# Tracing side-chain replacements at a nanobody interface

The target is a JAB domain-containing protein from a Gemmataceae bacterium.

Target sequence: MSLLDDQIIRSSLLQAWAESKPGTFEAHEEGGFILRDTDGALRVERWPRGGQNEIFVPLHPGGKRGDATIVATFHTHPNVGPDFQQEPSLTDIRAVRDDAELSHAEFEGEYVISHEQVYRIETDGRVRTIGETKTVLKID

Starting nanobody, numbered sequentially along the chain: DVQLQASGGGSVQAGGSLRLSCVASQNIEDFVILGWYRQVPGSQRERVALIIGENIIYAGSVEGRFTISRDNAKNSIYLQMNNLKPEDSAVYYCRALGYDEYWGQGTQVTVSS

Here is the predicted structure of the unmutated complex.
């Protein structure tokens, strides 16, 4: 079962997508850690609001936030138009592939939510299309 | 369990107007999607008008003719439907989606030529 089939995770990603104000002049990146607590419960810890095409990732020594294990990350690509890329950028890919703190076996990669598709940056830097955003987030 | 009560449907001549209402039994501010969908028998349910966070999205076929709105104090969402066409005939369902998903019971809109 995918992390995105989990109701807590799906609803959190939908909330982040809505907050990023997709397709508007105020569009900005949102993101967060997908965490597994020591009892196995999943939750999302949101990052500070990003900019037009960048977002700050908090420190995560040992692939953890407190006692919780980072099992994935995500961020949004809410801008449209010819100057904006829907799929993960090379910078996004390098940030995932080269993060020494996210080398643990439980880390699945980073989800990138765009207008048409949800992508996942794999830990080796390959990019996989997960599905249509409208389906993954239950917008339809 | 949250209840969504849809009303305001009916029969109208082409070119006419209707206003749909959907009243929630709970605070609607906690939902990410509030909206209206419609379905003709034998077809898939389709989006009509959605409030997603602070943004509003319309289906292309209704843009400029329909207006979605909300009143948080009354836990209500509305769909003002102007210049109705026979193609708008359907059962209209309101929806609230956040952590949980809720649907109204539907209200029939019938537009005669």
């Amino acid at each position: 079962m995918s992390l995105l089939d989990d109701q807590i995770i799906r609803s959190s990603l939908l909330q982040a997508w809505a907050e990023s104000k997709p397709g508007t002049f105020e569009a900005h990146e949102e993101g967060g850690f997908i965490l597994r607590d020591t009892d196995g419960a999943l939750r999302v810890e949101r990052w500070p609001r990003g900019g037009q095409n960048e977002i700050f990732v908090p420190l995560h020594p040992g692939g953890k936030r407190g006692d919780a294990t980072i099992v994935a990350t995500f961020h949004t690509h809410p801008n449209v138009g010819p100057d904006f890329q829907q799929e993960p950028s090379l910078t996004d890919i390098r940030a995932v592939r080269d993060d020494a703190e996210l080398s643990h076996a439980e880390f699945e990669g980073e989800y990138v939510i765009s207008h048409e598709q949800v992508y996942r940056i794999e830990t080796d830097g390959r990019v996989r299309t997960i599905g249509e955003t409208k389906t993954v987030l239950k917008i339809d | 369990d949250v209840q969504l009560q849809a009303s305001g449907g009916g029969s109208v001549q082409a070119g006419g107007s209707l206003r749909l209402s959907c009243v929630a039994s709970q605070n609607i501010e906690d939902f990410v999607i509030l909206g209206w969908y419609r379905q003709v028998p034998g077809s898939q349910r389709e989006r009509v008008a959605l409030i997603i966070g602070e943004n509003i999205i319309y289906a292309g076929s209704v843009e400029g003719r329909f207006t979605i709105s909300r009143d948080n104090a009354k836990n209500s969402i509305y769909l003002q439907m102007n210049n109705l066409k026979p193609e708008d005939s359907a059962v209209y369902y309101c929806r609230a989606l956040g952590y949980d998903e809720y649907w109204g019971q539907g209200t029939q809109v019938t537009v005669s030529s």

All structures and effects on binding here come from computation, not experiment.

## Design 1: G53I

Gly53, in the binder's CDR2 loop, only grazes target Ala18. Replacing it with isoleucine is predicted to impair binding, so the starting nanobody remains the parent.

Ile53 packs against target Gln15 and Ala18, and binder Asn55 gains a hydrogen bond to the Ala18 backbone, but binder Tyr99 loses its backbone bond to target Arg10. The added bulk may shift how the nanobody sits.

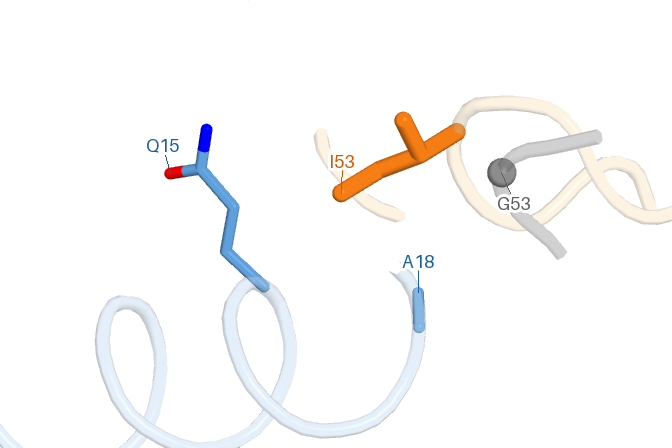
G53I beside target Gln15 and Ala18, with the old residue gray, the new one orange and the target's residues blue. Each close-up shows one of several predicted models, with close polar atoms joined by dashes; the discussion ignores those that don't recur across predictions.

## Design 2: I52P

Binder Ile52, also in CDR2, rests against target Ala18. Proline here is predicted to impair binding greatly and is dropped.

No reliable binding arrangement emerges. Proline restricts the backbone and lacks an amide hydrogen, so it may distort the start of the loop.

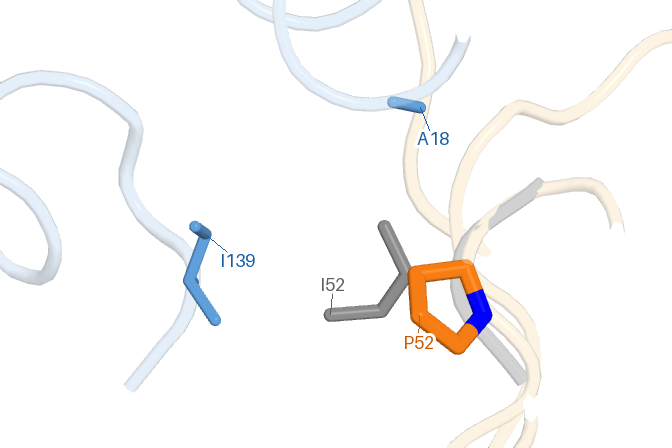
I52P with target Ala18 and Ile139.

## Design 3: Y99I

In CDR3, binder Tyr99 packs against target Gln7 and Ile8, while its backbone hydrogen-bonds to target Gln7 and Arg10. Isoleucine is predicted to improve binding, and this design becomes the parent.

Of those contacts, Ile99 keeps only the bond to Arg10. Binder Asn55 gains a bond to the target's Ala18 backbone, while binder Ile52 loses its packing there. The contacts do not readily explain the gain, though a compact hydrophobic side chain may fit more easily.

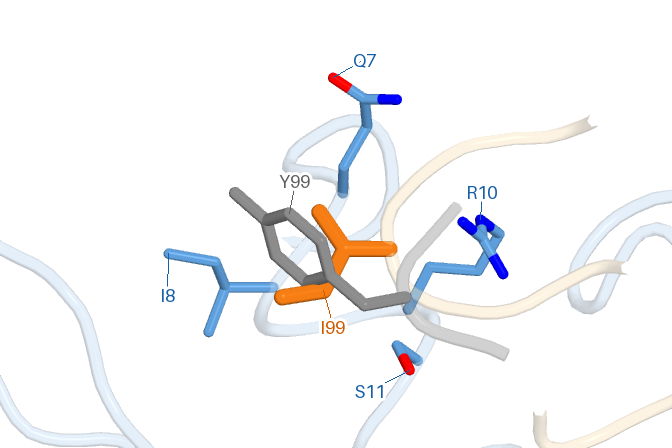
Y99I beside target Gln7, Ile8, Arg10 and Ser11.

## Design 4: I99N

The parent's Ile99 bonds through its backbone to target Arg10. A switch to asparagine is predicted to impair binding severely, so isoleucine stays.

This variant cannot be placed on the target with confidence. Asparagine could make the same backbone bond, which suggests that the side chain's hydrophobicity or its influence on loop shape matters.

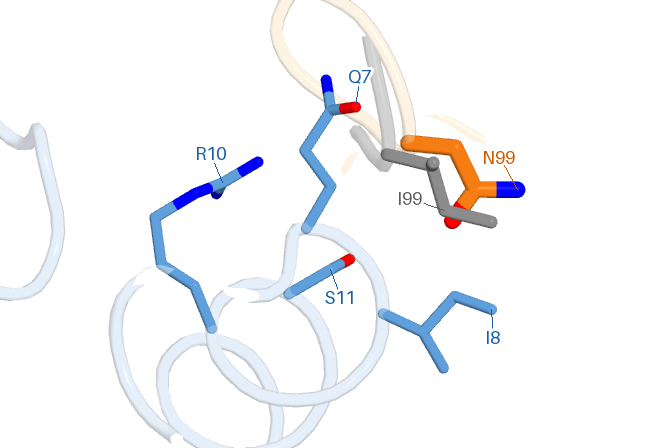
I99N laid onto the parent's pose, near target Gln7, Ile8, Arg10 and Ser11.

## Design 5: I33Y

Binder Ile33, in CDR1, contacts two hydrophobic target residues, Leu14 and Ile139. Tyrosine is predicted to impair binding sharply and is not kept.

Tyr33 retains Ile139 but loses Leu14. The binder's framework contacts rearrange, costing Arg47 its salt bridge to target Asp140. Binder Asn55 also loses its hydrogen bond, and binder Glu54 approaches the like-charged target Glu26. The ring is probably too large for this space.

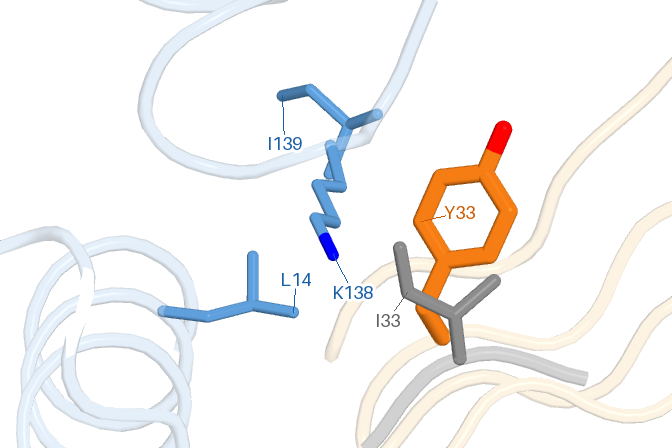
I33Y with target Leu14, Lys138 and Ile139.

## Design 6: N55D

In the parent's CDR2, Asn55 hydrogen-bonds to the backbone of target Ala18. The aspartate replacement is predicted to impair binding and is set aside.

Asp55 only brushes target Ala18, Lys21 and Pro22, although binder Ile99 gains packing against target Ile8. Charged aspartate cannot donate a hydrogen bond to a backbone carbonyl, a likely reason for the loss.

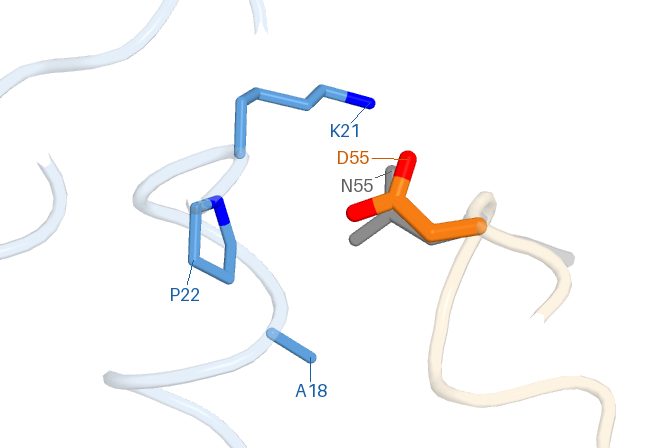
N55D near target Ala18, Lys21 and Pro22.

## Design 7: V32I

Binder Val32, in CDR1, lies against Leu14 and Gln15 on a target helix. Lengthening it to isoleucine is predicted to improve binding, making V32I/Y99I the parent.

Ile32 holds both contacts and also reaches target Ser11, one helical turn away. The extra carbon appears to extend the packing while preserving valine's branch at the beta carbon, next to the backbone.

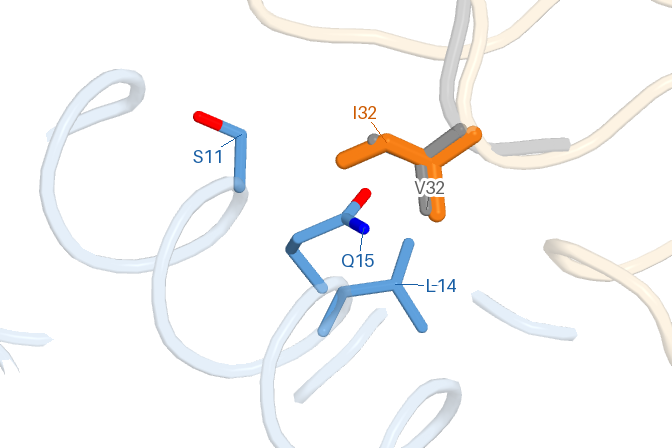
V32I beside target Ser11, Leu14 and Gln15.

## Design 8: N55K

Lysine now replaces binder Asn55, which bonds to the target's Ala18 backbone. The change is predicted to impair binding, and the parent keeps asparagine.

Lys55 bonds to the backbone of target Pro22 instead. Together with the aspartate result, this suggests that a short, neutral donor suits the position better than either charge.

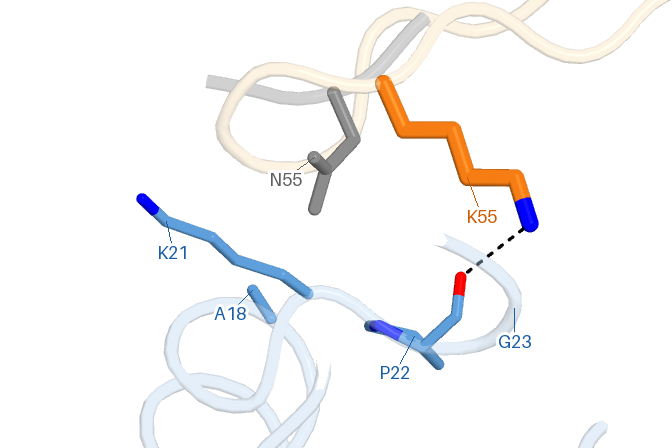
N55K with target Ala18, Lys21, Pro22 and Gly23.

## Design 9: R95G

From CDR3, binder Arg95 hydrogen-bonds to the backbone of target Lys138 and Ile139. Cutting it back to glycine is predicted to impair binding greatly, so arginine remains.

The modelled complex is too uncertain for its contacts to be read. Arginine probably anchors this target loop, using side-chain donors that glycine lacks.

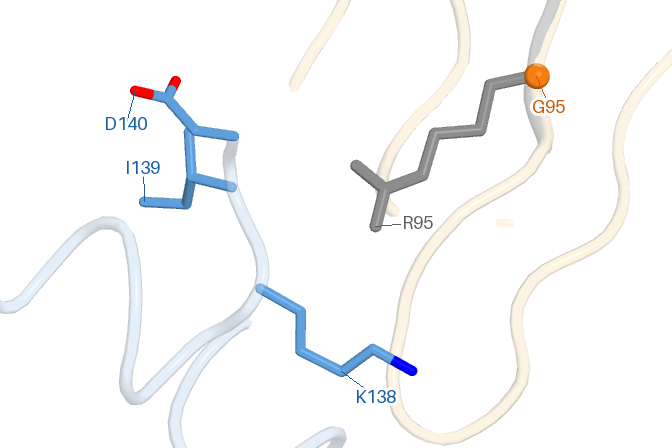
R95G laid onto the parent's pose, beside target Lys138, Ile139 and Asp140.

## Design 10: G98L

Binder Gly98, in CDR3, makes a backbone hydrogen bond to target Arg10. Introducing leucine is predicted to impair binding by a wide margin, and the parent is unchanged.

The Leu98 backbone bonds to target Ser11 instead, and neighboring binder Leu97 loses its packing against target Lys138. The loop may need glycine's small size or unusual backbone angles to sit properly.

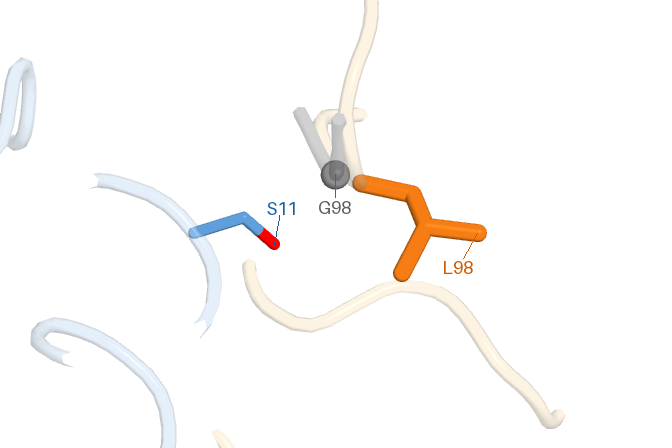
G98L next to target Ser11.

## Design 11: I52D

In the current parent, Ile52 makes only glancing contact with target Ala18 and Ile139. Aspartate is predicted to impair binding severely and is discarded.

The prediction settles on no dependable pose. Placing a charge beside these nonpolar residues would probably strip away its water without supplying a partner.

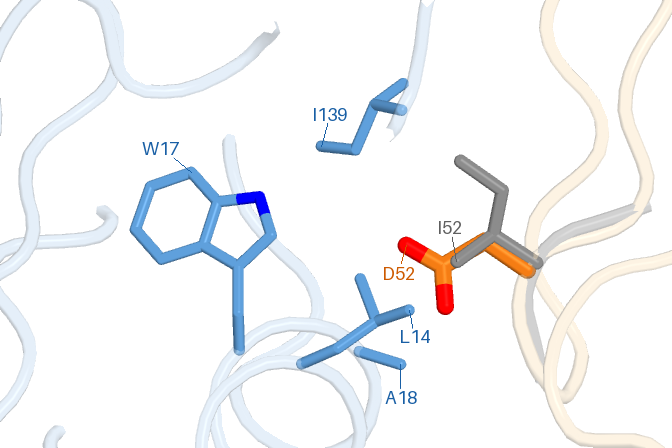
I52D laid onto the parent's pose, with target Leu14, Trp17, Ala18 and Ile139.

## Design 12: I32L

Binder Ile32 packs along target Ser11, Leu14 and Gln15. Its isomer leucine is predicted to impair binding greatly, so isoleucine is retained.

Leu32 touches the same residues, so the contacts do not explain the drop. Valine and isoleucine are both beta-branched and leucine is not, which may matter for fit or CDR1 shape.

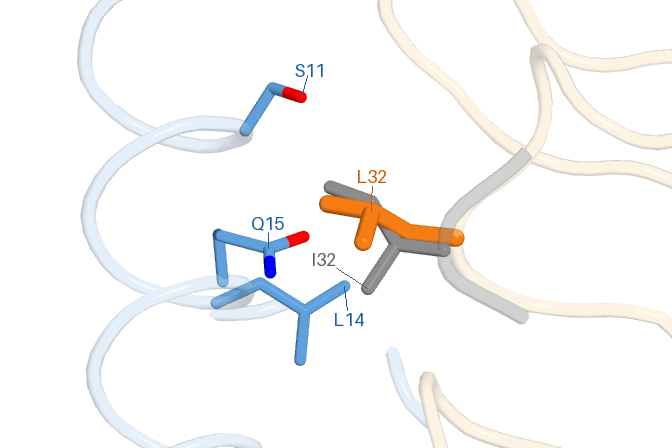
I32L with target Ser11, Leu14 and Gln15.

## Design 13: G98P

Proline takes the place of binder Gly98, whose backbone bonds to target Arg10. This replacement is predicted to impair binding sharply and goes no further.

No trustworthy pose is found. As with leucine, the likely problem is a CDR3 conformation that depends on glycine's flexibility or lack of bulk.

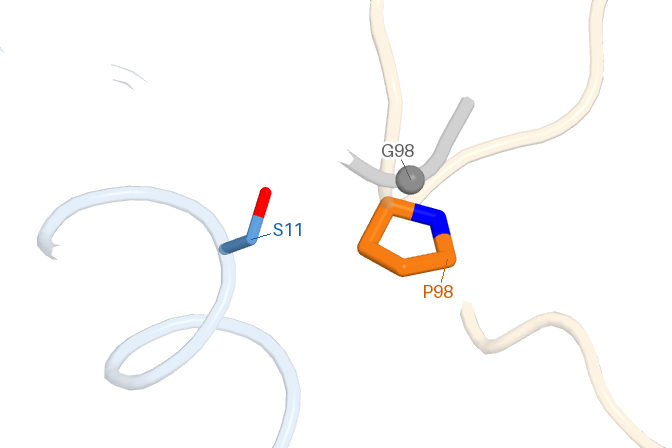
G98P beside target Ser11.

## Design 14: G53D

Binder Gly53 sits just within reach of target Ala18. Adding an aspartate side chain is predicted to impair binding, and glycine stays.

Asp53 packs against Ala18, while binder Arg95 comes close to the similarly positive target Lys138. Both replacements at position 53 add local contact yet fare worse, suggesting that a side chain here disturbs the fit elsewhere.

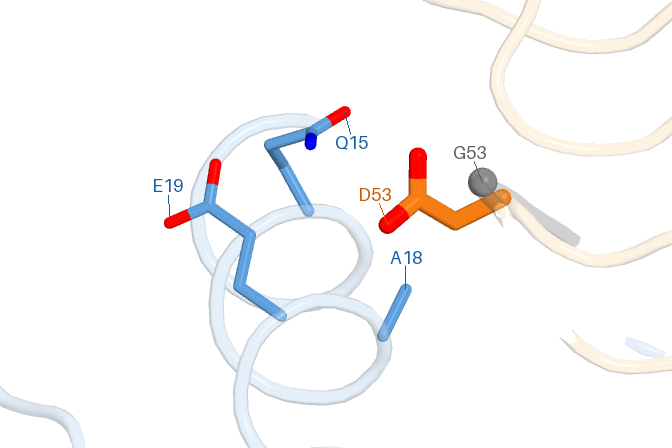
G53D near target Gln15, Ala18 and Glu19.

## Design 15: I99E

In the V32I/Y99I parent, Ile99 packs against target Gln7 and Ile8, and its backbone bonds to target Gln7 and Arg10. Glutamate is predicted to impair binding and is not adopted.

Glu99 keeps only the bond to Arg10. Since tyrosine, asparagine and glutamate all trail isoleucine, this position seems to prefer a compact, nonpolar side chain.

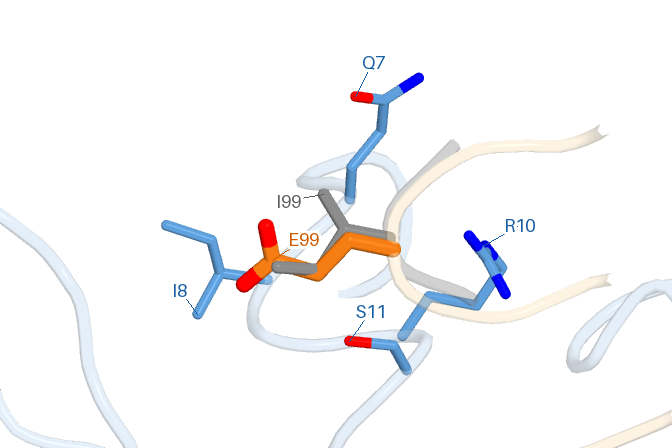
I99E with target Gln7, Ile8, Arg10 and Ser11.

## Design 16: I52L

Binder Ile52 lightly touches target Ala18 and Ile139. Changing it to leucine is predicted to improve binding, and the replacement is carried forward.

Leu52 packs against target Leu14 and Ala18. Branching farther from the backbone probably helps it reach this hydrophobic patch, without aspartate's charge or proline's constraint.

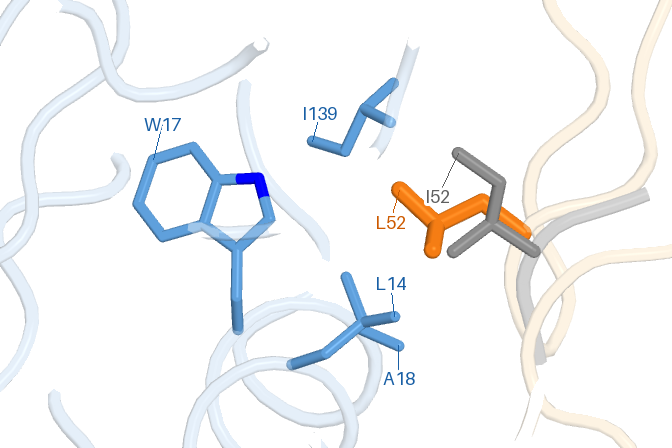
I52L beside target Leu14, Trp17, Ala18 and Ile139.

## What this target wants from a binder

The best design overall is V32I/I52L/Y99I, a combination predicted to improve binding greatly over the starting nanobody, with a confidently modelled interface.

Final sequence: DVQLQASGGGSVQAGGSLRLSCVASQNIEDFIILGWYRQVPGSQRERVALILGENIIYAGSVEGRFTISRDNAKNSIYLQMNNLKPEDSAVYYCRALGIDEYWGQGTQVTVSS

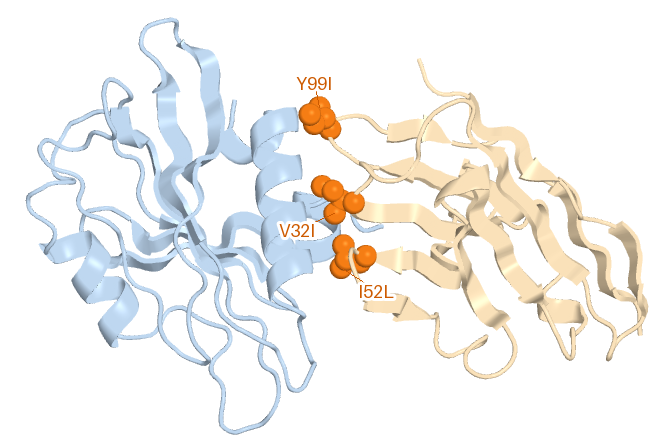
The final complex, with the target pale blue, the binder pale orange and the V32I/I52L/Y99I side chains as orange spheres.

The predictions favor closely fitted aliphatic side chains around target Leu14, supplied by binder Ile32, Ile33, Leu52 and Leu97. Shape matters alongside hydrophobicity: isoleucine beats leucine at position 32, and the reverse holds at 52. Earlier along the target helix, binder Gly98 and Ile99 are favored, both bonding through their backbones to target Arg10, with Ile99 also packing against target Gln7.

At the target's Lys138–Asp140 loop, the modelled contacts are largely polar. Binder Arg95 and Tyr37 bond to its backbone, while binder Glu101 and Arg47 form salts bridges with Lys138 and Asp140, respectively. Binder Glu54 pairs with target Lys21 in another loop. Of these polar binder residues, only Arg95 is tested by replacement.

The predictions also favor keeping binder Gly53 and Asn55, although the Asn55 hydrogen bond is not among the final contacts. They argue against removing Arg95, against tyrosine at 33, proline or aspartate at 52, a charge at 55 and polar side chains at 99, and against giving up the glycine at 98.